The target is an HTH arsR-type domain-containing protein from Thermodesulfobacteriota: MNTQYLQTLPDDWEAVARVFSALGDATRQKILLLFEPGESISLKSLTELLPLSRTAVTHHVTTLVRAGLLQPSKRGREVYYSLDLELAIEALDKVRTYAAEMLAASGEQMP

The starting design is a 64-residue minibinder: MSEQMRRLKEALEEFMGDNPDEFLDIVEELAENAEDEEKRRALERIADGLEGIIALFEEMEEEQ

Backbone model:
């Protein structure tokens, strides 16, 4: 019996929860909408663009990085961020797959 | 809106069909039936986040 994954809550479920928690906040959604395809934005620029304290912007950006939605890149003394929603799309698929498995086990069909 | 946000919106619409609230109810039911407390808490966080995402995309549709 493999109980190791139960004690270290499978990273994919905690990681999935982090993605949805990060995306579900209106402020973080606004931050993500600032990014155009292929664009990198510095923390300094984000602080200038948002009606938030530097501390609040840093907290939101850290949450997005931890969820894998922003990728940091250090350029000299500054940190730049770029958008990456691949993990968010994968997280949706994991939830859908889980729901389909549970419905199949009960004999119901997915809508 | 970025191309990646459009892709996420399209993926959400594909998975949820015409009734996003029904999909949210399914996720909440999965949380109630979860095997253990950690999985239940994760699914509850997923449902909360999903509600916020649905609200965002409904606002975007109304602006069109």

The site is mostly helical. The binder's three helices cover a hydrophobic target surface that includes W13, F20, L23, L85, L92 and V95, with polar residues such as E14, Q29 and R96 alongside. All structures and effects described here are computed, not measured.

## Q4→D and I53→H

Binder Q4 hydrogen-bonds to the backbone of target L83 and L85, while I53 rests against target F20 and L23. The model says this pair greatly weakens the interface, so the starting design remains the running best. No reliable pose emerges. Shortening a hydrogen-bond donor into an acid could hurt, as could burying a polar ring.

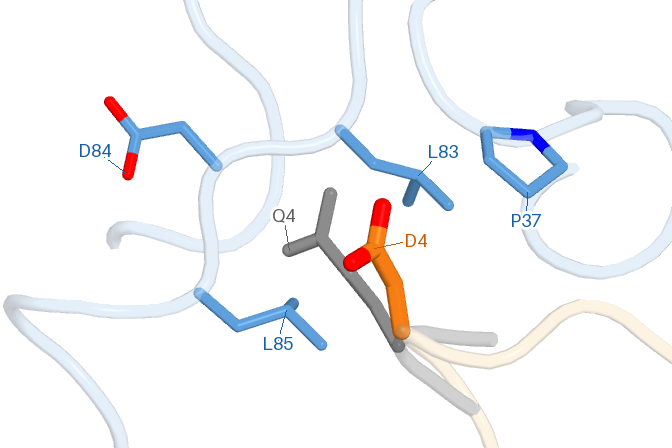
Q4→D near target P37, L83, D84 and L85, with the old side chain gray, the new one orange and target residues blue. Only one of the repeated predictions is pictured each time, with dashes for its possible hydrogen bonds; the text counts only contacts that most of the models share.

## R45→E

Binder R45 forms a salt bridge with target E14 and touches A17. The charge reversal is predicted to leave binding about unchanged, and is not kept. E45 retains only the A17 contact, suggesting that the bridge contributes little or that new contacts elsewhere offset its loss.

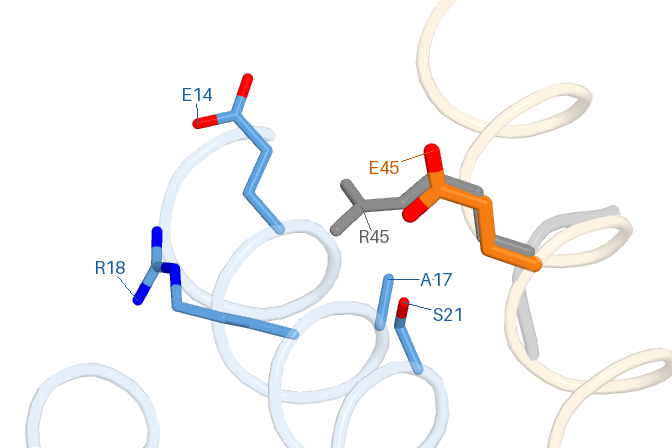
R45→E beside target E14, A17, R18 and S21.

## G52→H

The backbone of binder G52 hydrogen-bonds to target Q29. The computed binding call for histidine is a loss, so glycine stays. H52 touches target G24, but the hydrogen bond disappears and binder I53 leaves target F20. A bulky side chain probably prevents helix 3 from approaching closely.

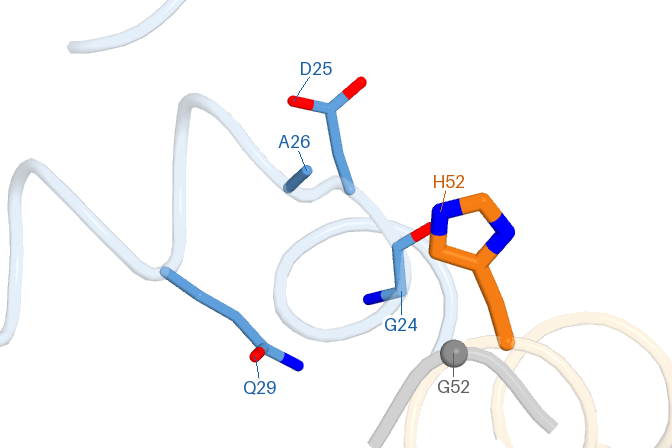
G52→H beside target G24, D25, A26 and Q29.

## I46→F

Binder I46 nestles among target W13, V16, A17, F20 and V95. In summary, phenylalanine is a large predicted setback and is dropped. The variant has no dependable pose, possibly because a pocket fitted to isoleucine cannot take a wide, rigid ring.

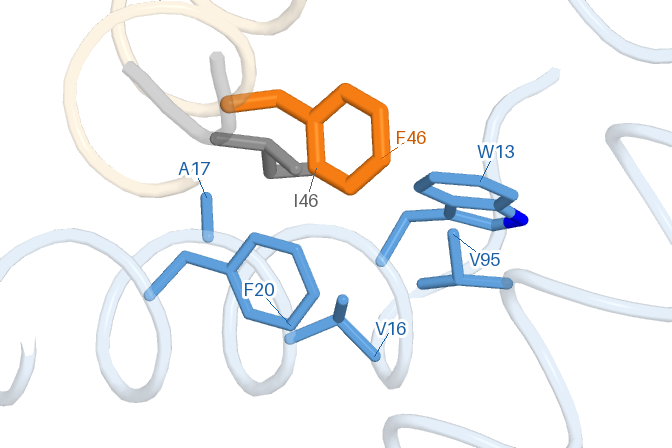
I46→F among target W13, V16, A17, F20 and V95.

## I53→F

Binder I53 lies against target F20 and L23. If this mutation were made, binding would be expected to suffer badly, so isoleucine stays. F53 reaches the same partners, but binder I46 loses target F20 and binder G52 loses its hydrogen bond. The extra bulk seems to push helix 3 out of place.

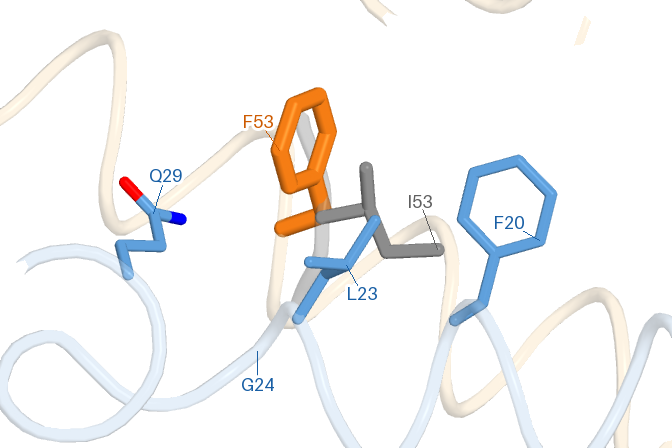
I53→F near target F20, L23, G24 and Q29, with the old binder overlaid on the new pose.

## A42→K and L56→V

Binder A42 grazes target W13 and A17, and binder L56 meets target Q29. The model says the pair weakens the interface severely, and neither mutation is kept. Without a trustworthy pose, crowding by lysine cannot be distinguished from valine's shorter reach.

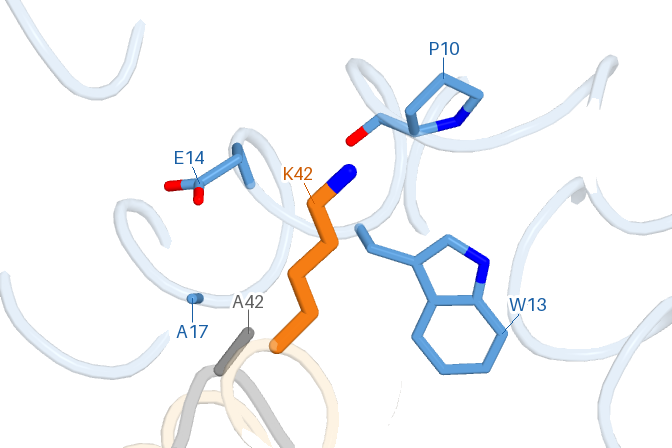
A42→K near target P10, W13, E14 and A17.

## E29→R

Binder E29, on helix 2, has no consistent target partner. Arginine is predicted to strengthen binding, and this variant becomes the running best. R29 forms a salt bridge with target E108, while binder F23 and I26 gain target M110 and L103, respectively. Complementary charge probably draws the target's C-terminal stretch against helix 2.

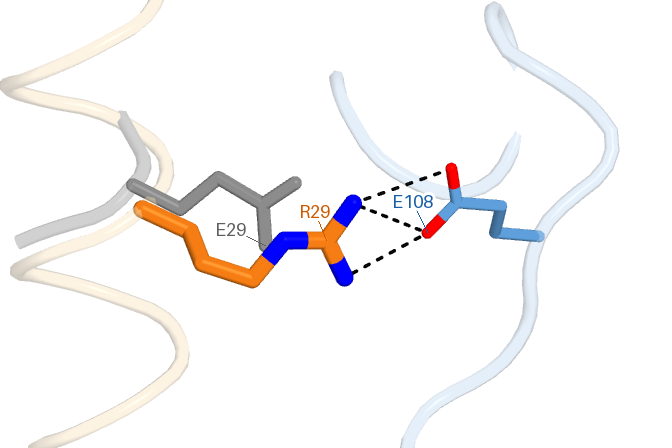
E29→R with target E108.

## L56→F

Binder L56 leans on target Q29. The computed call for phenylalanine is a gain, and it joins R29 in the running best. F56 spans target Q29 and L33, and binder L8 picks up target L23. This end of helix 3 appears to have room for a broad ring.

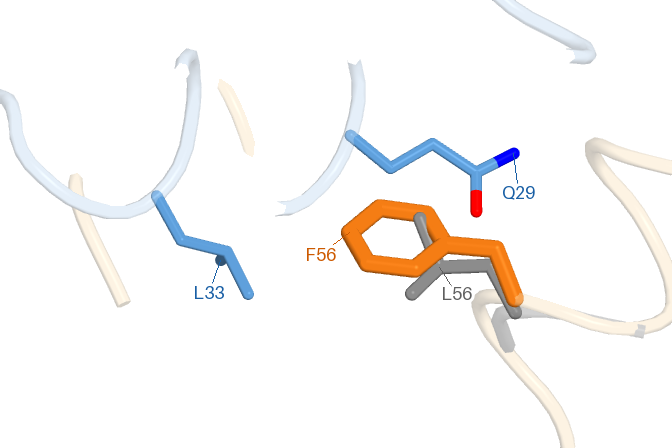
L56→F beside target Q29 and L33.

## F15→M and L50→Y

Binder F15 contacts target L92, D93 and R96, while binder L50 sits on target F20. Overall, the pair is a large predicted setback and is discarded. M15 lies among target V16, F20, L92 and V95, Y50 only brushes F20, and helix 2 loses contacts with the target's tail. The binder appears to shift, though neither mutation can be singled out.

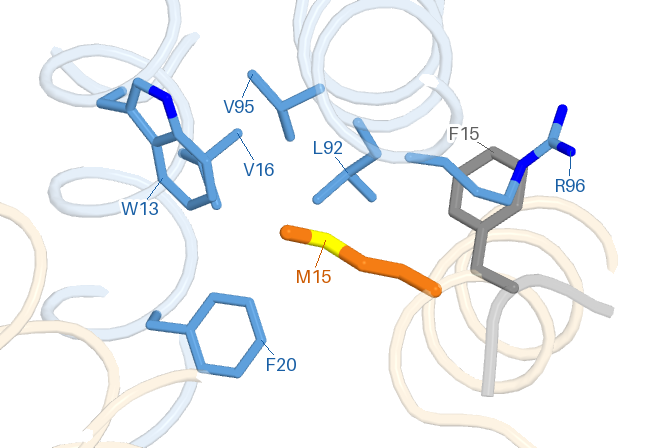
F15→M near target V16, F20, L92 and V95, with the old binder overlaid on the new pose.

## E22→F and L50→I

Binder E22 touches target P111, and binder L50 touches target F20. With both mutations, binding would be expected to weaken, so the running best stands. I50 still meets F20, while F22 takes up target M110 and binder F23 loses it. Competition for M110 may be the cost, but isoleucine's different shape could also matter.

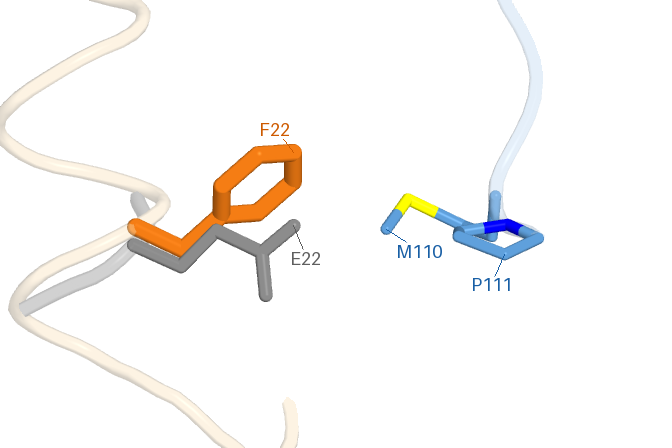
E22→F beside target M110 and P111.

## F23→D and R29→F

Binder F23 lies against target V95, R96 and M110, and binder R29 pairs with target E108. The model says these mutations sharply weaken the interface, and both are dropped. Neither new residue holds a lasting target contact. Losing hydrophobic packing and a salt bridge together likely loosens helix 2.

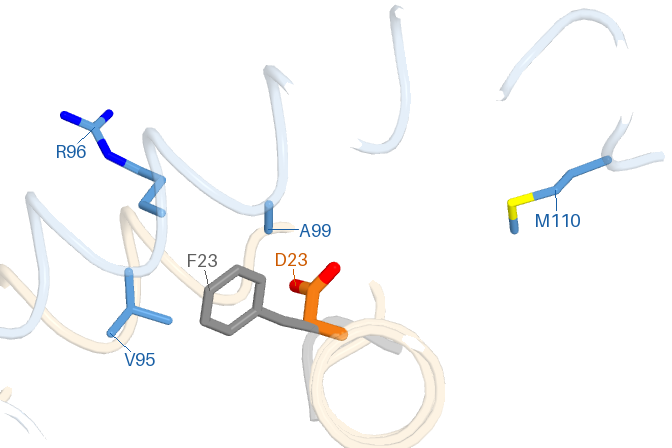
F23→D near target V95, R96, A99 and M110.

## R7→I and R29→V

Binder R7 bridges to target E86 and touches I89, while binder R29 bridges to target E108. The pair is predicted to weaken binding and is not carried forward. I7 only skims I89, V29 finds no stable partner, and helix 2 sheds contacts with target L103, M110 and P111. Either lost bridge could contribute.

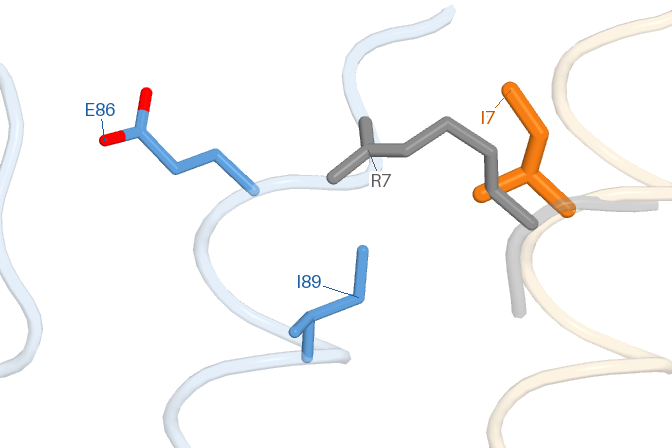
R7→I beside target E86 and I89.

## F56→H

Binder F56 covers target Q29 and L33. The computed call for histidine is essentially no change, so phenylalanine stays. H56 meets target A26 instead, and several contacts elsewhere rearrange. A flat ring may matter more here than any particular partner.

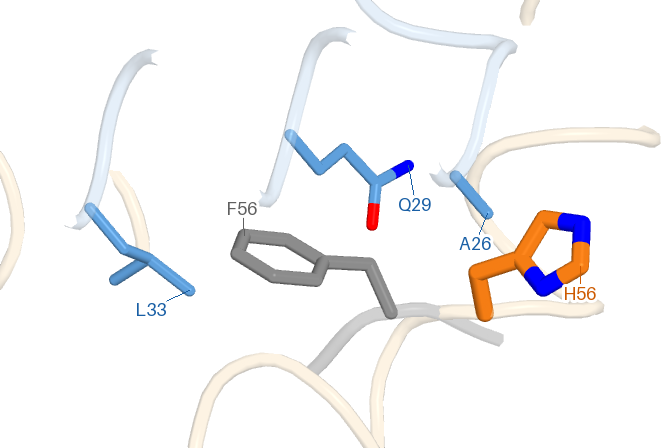
F56→H near target A26, Q29 and L33.

## A42→I

In the running best, binder A42 touches target W13. On balance, isoleucine is a neutral change in the prediction and is not kept. I42 adds target L9, but binder L43 loses target Y98 and binder R45 loses a hydrogen bond to target S21. These effects plausibly cancel.

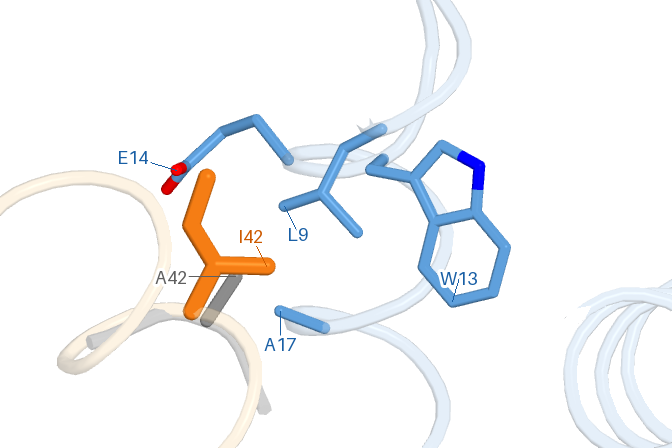
A42→I near target L9, W13, E14 and A17.

## R7→Y and F15→R

Binder R7 contacts target E86 and I89, and binder F15 lies along target L92, D93 and R96. If both mutations were made, binding would be expected to improve, making this the running best. Y7 keeps I89 but gives up the E86 bridge. R15 still lies along L92 and R96, adding a salt bridge to D93 and a backbone hydrogen bond to R96. Binder Q4 loses its hydrogen bonds. Arginine's long stem and charged tip may suit the mixed surface at position 15, though neither mutation is tested alone.

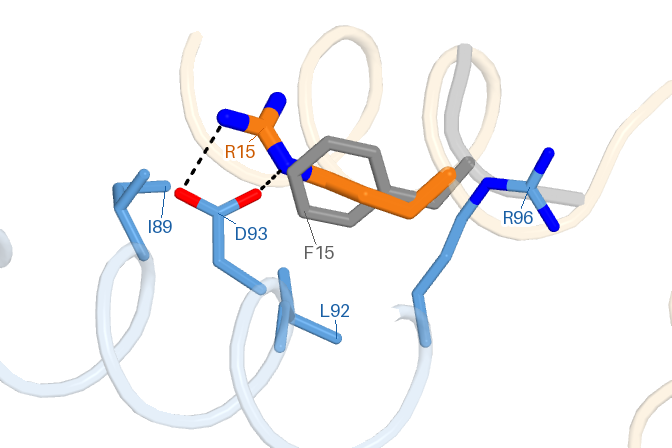
F15→R near target I89, L92, D93 and R96.

## S2→T

Binder S2, just before helix 1, makes glancing contact with target L33, F35 and E36. The model says threonine leaves the interface about as strong, so serine stays. T2 and binder M60 both settle against target L33, probably too peripherally to matter.

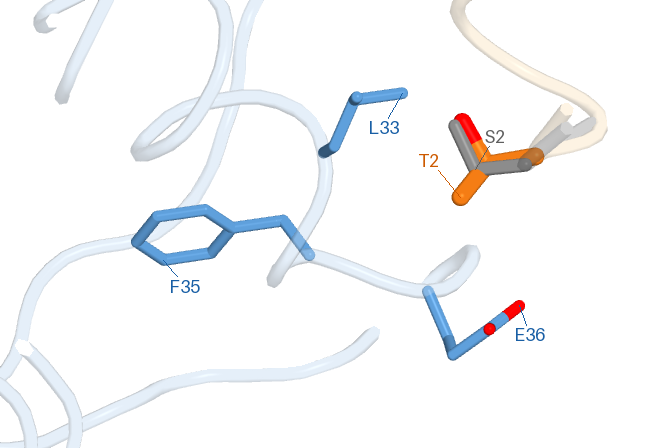
S2→T near target L33, F35 and E36.

## The final design

The overall best carries R7→Y, F15→R, E29→R and L56→F, and is predicted to bind far better than the start: MSEQMRYLKEALEERMGDNPDEFLDIVERLAENAEDEEKRRALERIADGLEGIIAFFEEMEEEQ

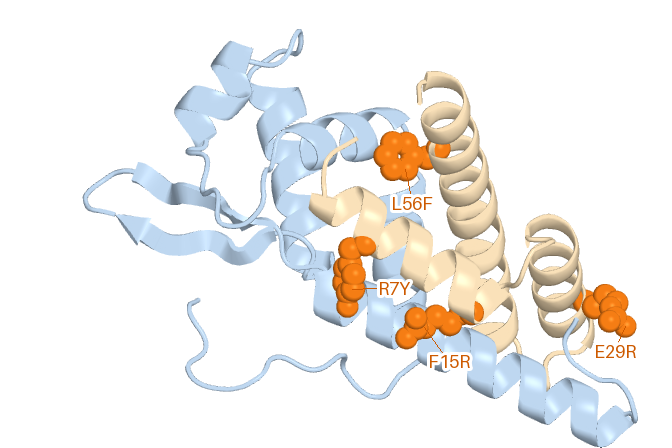
The final complex, with the target pale blue, the binder pale orange and side chains that differ from the start as orange spheres.

The predictions favor a closely fitted helix 3: binder I46, L50 and I53 around target F20, with G52 leaving room for a backbone hydrogen bond to target Q29. Rings are disfavored at binder positions 46, 52 and 53, but suit position 56. Binder positions 2, 42 and 45 tolerate the single mutations tried.

Around that core, the predictions favor arginine at binder position 29 facing target E108 and, as a pair, binder Y7 against target I89 and binder R15 beside target D93. They also favor keeping binder F23 and L50, though both are only changed alongside other mutations. Changes that shift helix 3 or separate helix 2 from the target's tail are best avoided.